# Side-chain swaps in a nanobody designed against the toxin RelE

Target, the bacterial addiction module toxin RelE: MLEIKVEKSFQKDIQRDKKSGKYKDEEFDELKSIIQKLQNNEEIDKKYKRHPLKGTMLELESIHIKNDWLLIFAIEGTFLTLIMLGKHTQVYKKYK

Starting nanobody (both chains numbered sequentially): QVQLVESGGGLVQAGGSLRLSCAASGFTVSDGVMAWYRQAPGKEREWVAAILADSSYTKYADSVKGRFTISRDNAKNTVYLQMNSLKPEDTAVYYCYVLLDGDYWGQGTQVTVSA

Predicted structure:
């Protein structure tokens, strides 16, 4: 079971999205479920489109919780690092 | 216009320390992935360290882990590379790099570590 590390950027992102009114509690529960599966090295349903981010040396991965709501994370050794959460425009600005 | 200007290189004895600076203009350093690369004479340019946009997440090449630290100062729009316990094999031209809508490079700063 991976040890979770939470970046300050992720904390800011989740607070922003909770305050936005754009996402329901059910959607945050879905996010939590995905994080728990990642922590336990369980298979992620293909509908979430887990894939590596193109062109980054940081070996980051993304998961689409919704079509335009992405979790950005890294798995290194025994750690699962939660890095960012947001729309494509919010996330890709920081990577592209 | 995106511009990166490195400074802080020089000659240092093995075991010594240097801090490199990369002053950025035309963008905010928290908007892109910032990195340091280096190129020794006769060798290919190699990645050294990176810091993720708007995050404290950092990653280092195995050869520099525990000795080098990348950091960002948003108020000065500057990225740093603190290099400790320097070795002769660290001798290289060090380049600042940012990934935005494309690849952008600085001019480089020479670091020379004598035995």
């Amino acid at each position: 079971m991976l040890e979770i590390k939470v970046e300050k950027s992720f904390q800011k992102d989740i607070q922003r999205d909770k305050k936005s009114g754009k996402y329901k509690d059910e959607e945050f529960d879905e996010l939590k479920s995905i994080i728990q599966k990642l922590q336990n090295n369980e298979e992620i349903d293909k509908k979430y489109k887990r894939h590596p981010l193109k062109g980054t040396m940081l070996e980051l991965e993304s998961i689409h919780i919704k079509n335009d709501w992405l979790l950005i994370f890294a798995i290194e050794g025994t750690f699962l690092t939660l890095i960012m959460l947001g729309k494509h425009t919010q996330v890709y600005k920081k990577y592209k | 216009q995106v511009q990166l200007v490195e400074s802080g290189g020089g000659l240092v004895q093995a075991g010594g320390s240097l801090r490199l600076s990369c002053a950025a203009s035309g963008f905010t350093v928290s908007d892109g992935v910032m990195a340091w690369y280096r190129q020794a004479p006769g060798k290919e340019r190699e990645w050294v360290a990176a810091i993720l946009a708007d995050s404290s997440y950092t990653k280092y090449a195995d050869s520099v882990k525990g000795r080098f630290t990348i950091s960002r100062d948003n108020a000065k729009n500057t990225v740093y590379l603190q290099m400790n316990s320097l070795k002769p094999e660290d001798t290289a031209v060090y380049y600042c790099y940012v990934l935005l809508d494309g690849d952008y490079w600085g001019q480089g700063t020479q670091v020379t570590v004598s035995a």

All structures and binding changes here were computed predictions, not measurements.

## D54E + Y57G + L99V

The variant D54E + Y57G + L99V gave a predicted loss of affinity against its parent, the starting nanobody. It lengthened an acid and removed an aromatic ring in CDR2, and shortened a CDR3 side chain. Neither design had a reliable placement on RelE, so contacts could not explain the loss.

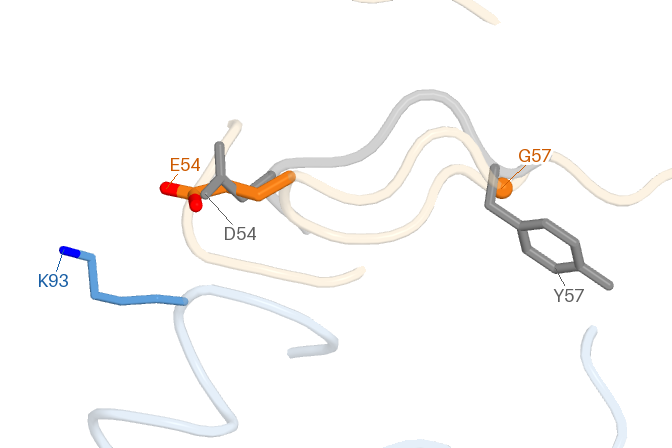
Y57G and D54E near RelE K93, with the old binder overlaid on the new pose; in close-ups, old side chains are gray, new ones orange and target residues blue. Here and below, any dashes link polar atoms that lie close in one sampled model; a bond that most other predictions lack is treated as absent in the text.

## S56K + K59Y + G102D

The set S56K + K59Y + G102D underperformed the parent in predicted binding. It relocated a positive charge within CDR2 and replaced a flexible CDR3 glycine with an acid. The binding mode remained uncertain.

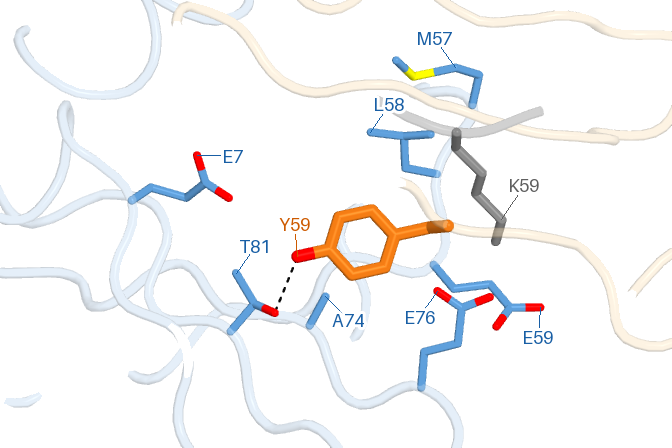
K59Y with RelE residues including L58, E59 and E76.

## Y57F + G102T

Y57F + G102T appeared inconsequential for predicted binding, and the parent was retained. The swaps removed a hydroxyl from the CDR2 ring and added a branched side chain to CDR3, without establishing a dependable pose.

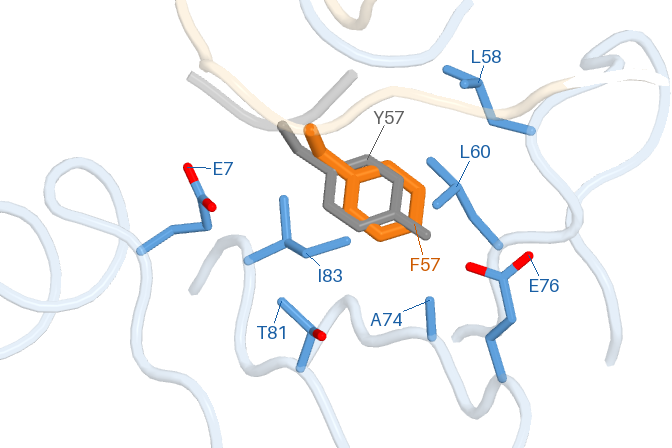
Y57F with RelE residues including L58, L60, A74 and I83.

## L52E

With L52E applied, predicted binding was reduced. An acid in place of this CDR2 leucine was unfavorable in the starting background, but no trustworthy contacts showed why.

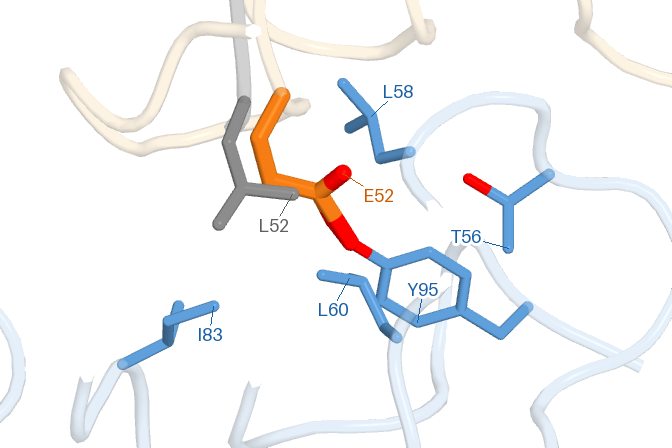
L52E with RelE T56, L58, L60, I83 and Y95.

## V33M + L52W + K59E

For V33M + L52W + K59E, the computed binding outlook was negative. The variant added bulk in CDR1 and CDR2 and reversed a CDR2 charge. With the pose unresolved, size and charge effects could not be separated.

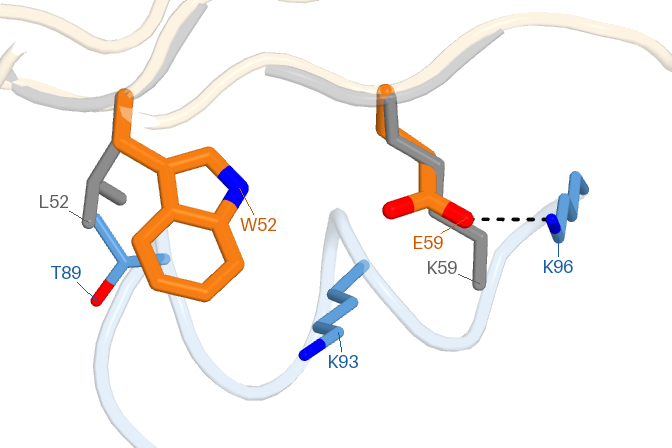
L52W and K59E near RelE T89, K93 and K96, with the old binder overlaid on the new pose.

## D101N

The binder with D101N matched the parent in predicted affinity and was not adopted. Neutralizing this CDR3 acid while keeping its approximate shape left the placement uncertain.

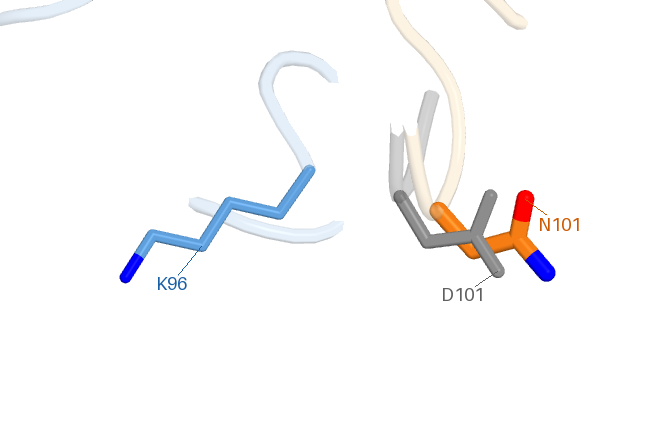
D101N near RelE K96.

## V33L + L99I

V33L + L99I led to a predicted affinity loss. Both swaps, in CDR1 and CDR3, kept hydrophobic character while altering size or branching. No reliable interface emerged to account for the result.

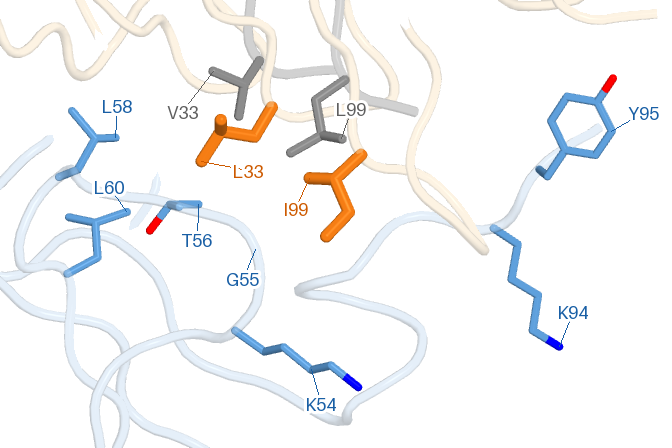
V33L and L99I with RelE residues including G55, T56, L58 and Y95.

## L52Y + S55N + L100E

The set L52Y + S55N + L100E fell below the parent in modelled binding. Two leucines became more polar and a CDR2 serine became a larger amide, but the nanobody still had no settled position on RelE.

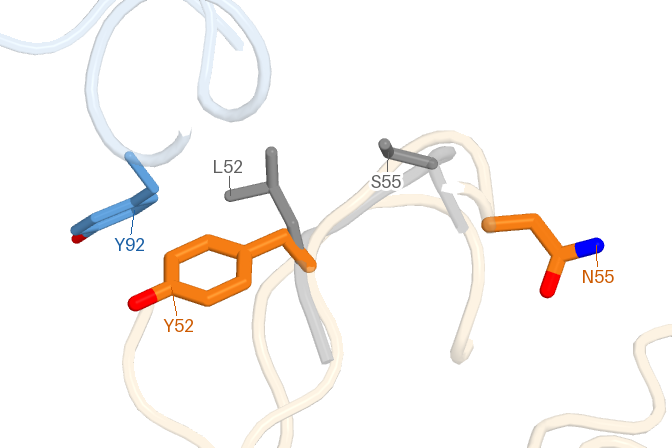
L52Y and S55N near RelE Y92, with the old binder overlaid on the new pose.

## A53D + K59L

A53D + K59L appeared detrimental to predicted binding. Both swaps made CDR2 more negative, although without a credible pose the loss could not be assigned to charge.

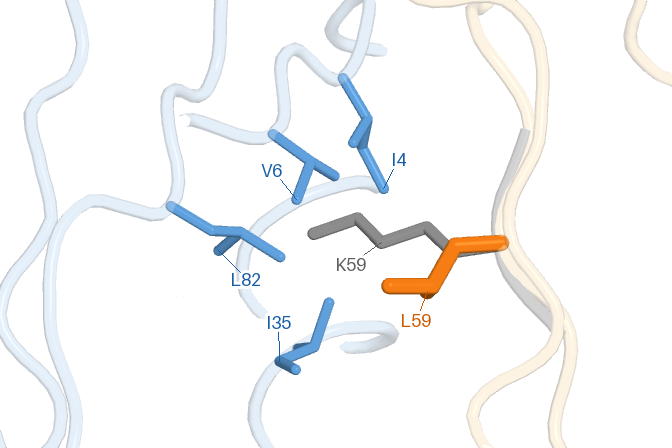
K59L near RelE I4, V6, I35 and L82, with the old binder overlaid on the new pose.

## D54R + S55T + S56G

With D54R + S55T + S56G applied, predicted binding was enhanced, and the variant became the parent. CDR2 now had a defined position. Binder R54 lay against the target's strand residue M84, and binder T55 touched both M84 and the helix residue S9. Binder G56 had no consistent contact.

Arginine's long aliphatic stem suits a methionine neighbor, and glycine may have let the loop bend into place. The three contributions were not isolated.

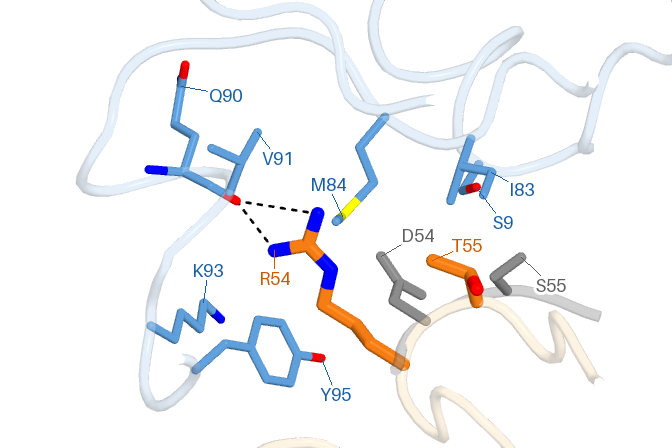
D54R and S55T with RelE residues including S9, M84 and Q90.

## L52E + T55S + L99I

For L52E + T55S + L99I, the computed outlook was positive, and all three swaps were carried forward. Binder L52 had rested on target Y95, whereas E52 lay against target L58 and M84. Restoring serine at binder position 55 left only glancing contacts with target E7, S9 and I83. In CDR3, I99 kept the leucine's contact with target G55 but lost T56.

Elsewhere, binder V33 picked up target T56, binder D31 left target K94, and binder R54 approached the like-charged target R16. This rearrangement offered no single clear cause for the gain. L52E and L99I had both appeared in earlier losing variants, so their value probably depended on the surrounding sequence.

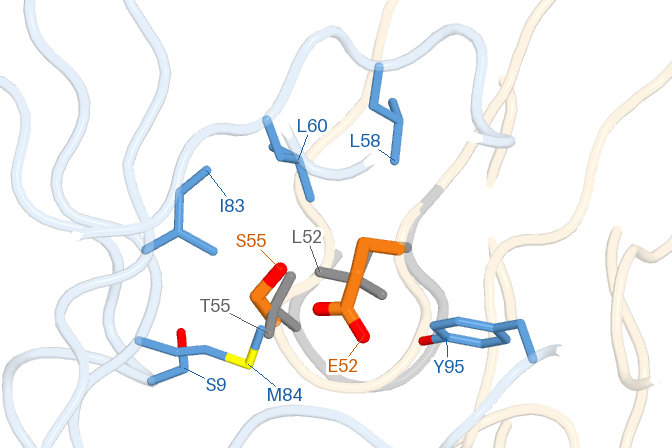
L52E and T55S with RelE residues including S9, L58, M84 and Y95.

## I99L + L100R

The binder with I99L + L100R equaled the parent in predicted affinity and was set aside. Binder position 99 exchanged target G55 for T56 and K96. Binder L100 had no stable partner, and R100 only grazed target K94. Neither swap formed a charge pair, and these CDR3 positions seemed tolerant in this combination.

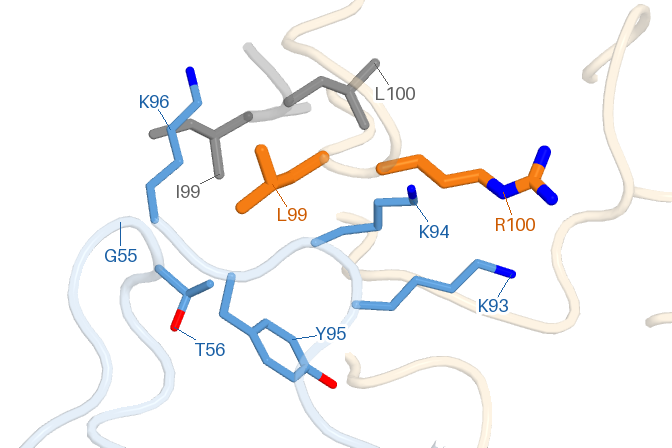
I99L and L100R with RelE residues including G55, T56, K94 and K96.

## V33D

V33D produced a predicted affinity gain and was carried forward. In CDR1, the valine had contacted target T56 and L58. The aspartate kept L58 and formed a salt bridge with K93, in the target's lysine-rich C-terminal loop. Binder A50 also gained target M57, while binder R54 met target Q90 and hydrogen-bonded to its backbone.

This single swap suggested that a short acid suited the site better than valine, probably because it could pair with the lysine while staying against the leucine.

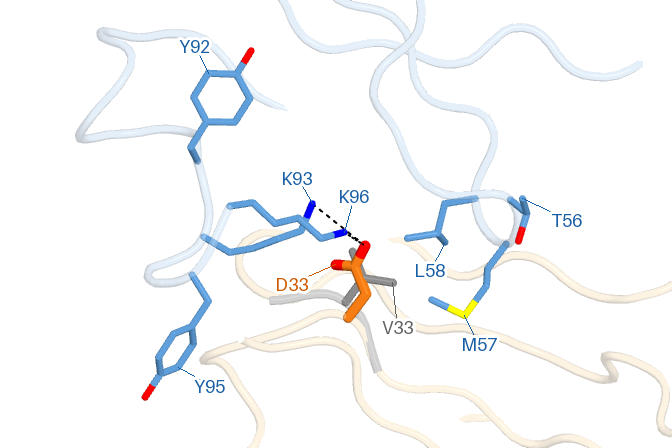
V33D with RelE residues including T56, L58 and K93.

## S55L + K59M + D101L

The set S55L + K59M + D101L fell far short of the parent in predicted binding, and the pose became unreliable. In the parent, binder S55 had touched target M84, and binder D101 had only brushed target Y95. Binder K59 had lain along target L58 and E59, forming salt bridges with E59 and E76.

Methionine approximates lysine's length but lacks its charge, so losing those bridges was a plausible cause. The two added leucines may also have contributed.

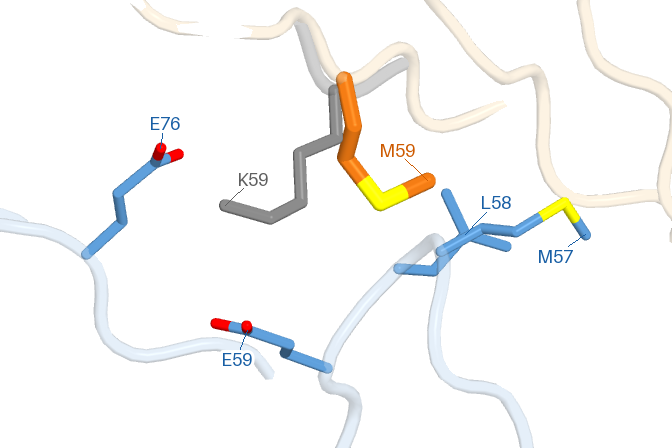
K59M near RelE M57, L58, E59 and E76, with the variant overlaid on the parent's pose.

## D33Y + E52D + K59G

D33Y + E52D + K59G appeared strongly detrimental to predicted binding and left no dependable pose. Binder D33 and E52 had each contacted target L58 and formed a salt bridge with target K93. Tyrosine removed one acid, aspartate shortened the other, and glycine eliminated the binder's K59 side chain. Disturbing charge pairs at both sites probably explained the large loss, though no swap could be singled out.

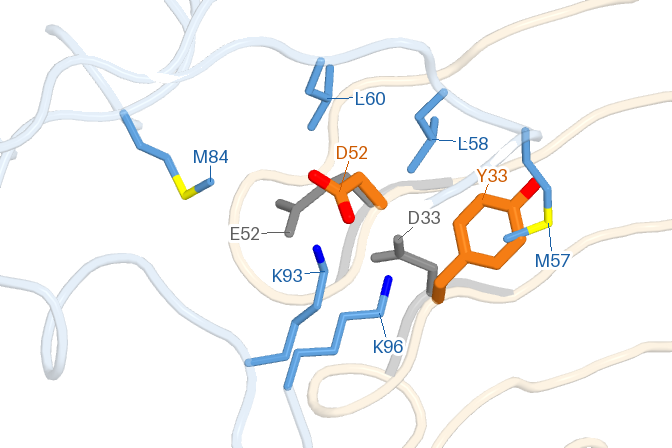
D33Y and E52D near RelE residues including L58 and K93, with the variant overlaid on the parent's pose.

## K59F + L100V

With K59F + L100V applied, predicted binding was sharply reduced, and the placement again became uncertain. Phenylalanine could not replace the lysine's salt bridges with target E59 and E76. Valine shortened binder L100, which in this parent rested on target Y95.

Every variant that replaced binder K59 had fared worse, consistent with a need for positive charge there, although each also carried other swaps.

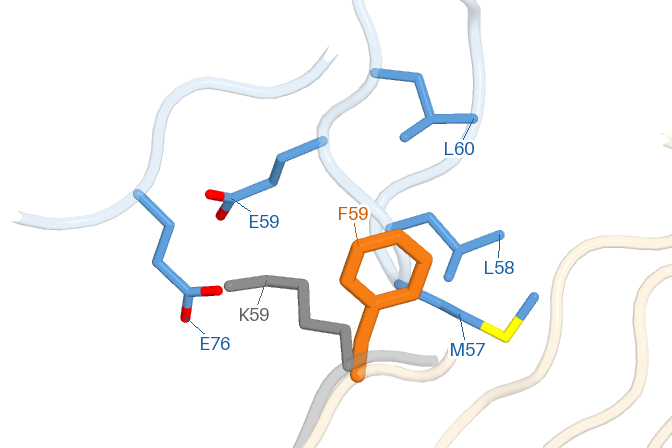
K59F near RelE residues including L58, E59 and E76, with the variant overlaid on the parent's pose.

## G26S + T58V

For G26S + T58V, the computed outlook was positive, and both swaps were kept. Binder position 26, in CDR1, had no persistent target contact before or after. In CDR2, replacing threonine's hydroxyl with a methyl gave binder V58 a marginal contact with target L58, while binder A50 and Y97 lost target M57. These small changes did not explain the gain.

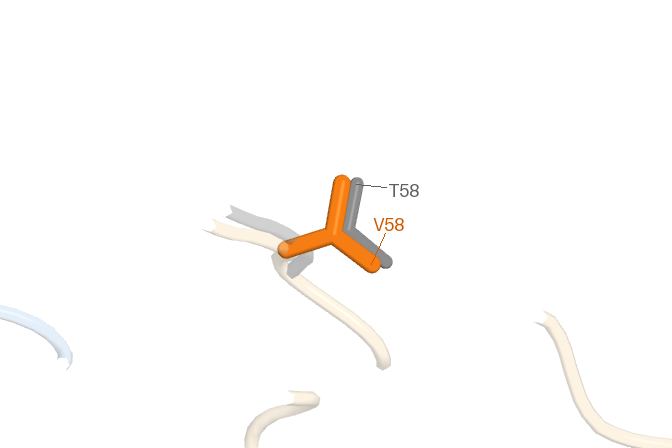
T58V, with no RelE residue close enough to be drawn.

## The final design and what RelE favored

The best design overall carried G26S + V33D + L52E + D54R + S56G + T58V + L99I. Its predicted binding was far stronger than that of the start, and its interface was modelled with confidence.

Final nanobody: QVQLVESGGGLVQAGGSLRLSCAASSFTVSDGDMAWYRQAPGKEREWVAAIEARSGYVKYADSVKGRFTISRDNAKNTVYLQMNSLKPEDTAVYYCYVILDGDYWGQGTQVTVSA

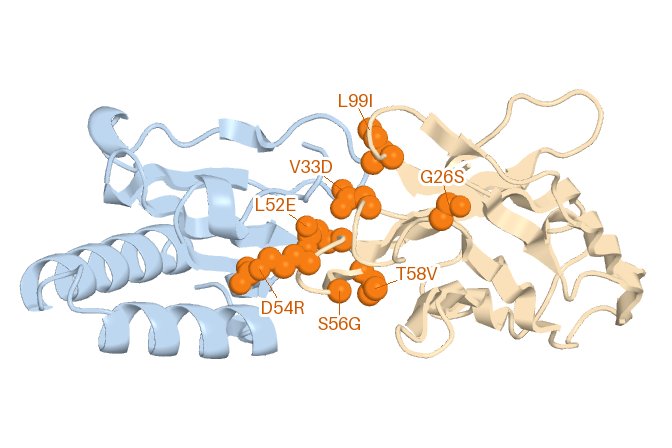
The final complex, with RelE pale blue, the nanobody pale orange and side chains that differ from the start shown as orange spheres.

The predictions favored a binder that covered RelE's hydrophobic loop and strand surface, mainly through CDR2. Binder D33, A50, E52, Y57 and K59 gathered around target L58, and the Y57 ring also spanned target L60, A74, T81 and I83. Binder W47, in the framework, covered target M57. Binder R54 and the small S55 met target M84, while binder D31 and L100 contacted target Y95.

Around this patch, the predictions favored complementary charges. The best-supported choice was a short acid at binder position 33, paired with target K93, which binder A53 also touched. A lysine at binder position 59 bridged target E59 and E76, with framework K65 also pairing with E76. An arginine at binder position 54 formed a salt bridge with target D13 and a hydrogen bond to the target's Q90 backbone, despite the nearby positive charge of target R16.

The predictions argued against combinations that removed binder K59, put bulky residues at binder positions 33 or 55, or shortened binder E52 or L100. Because those swaps came in groups, their individual costs remained uncertain. The clearest preference was to preserve hydrophobic cover over target L58, with an acid facing K93 and a base facing E59 and E76.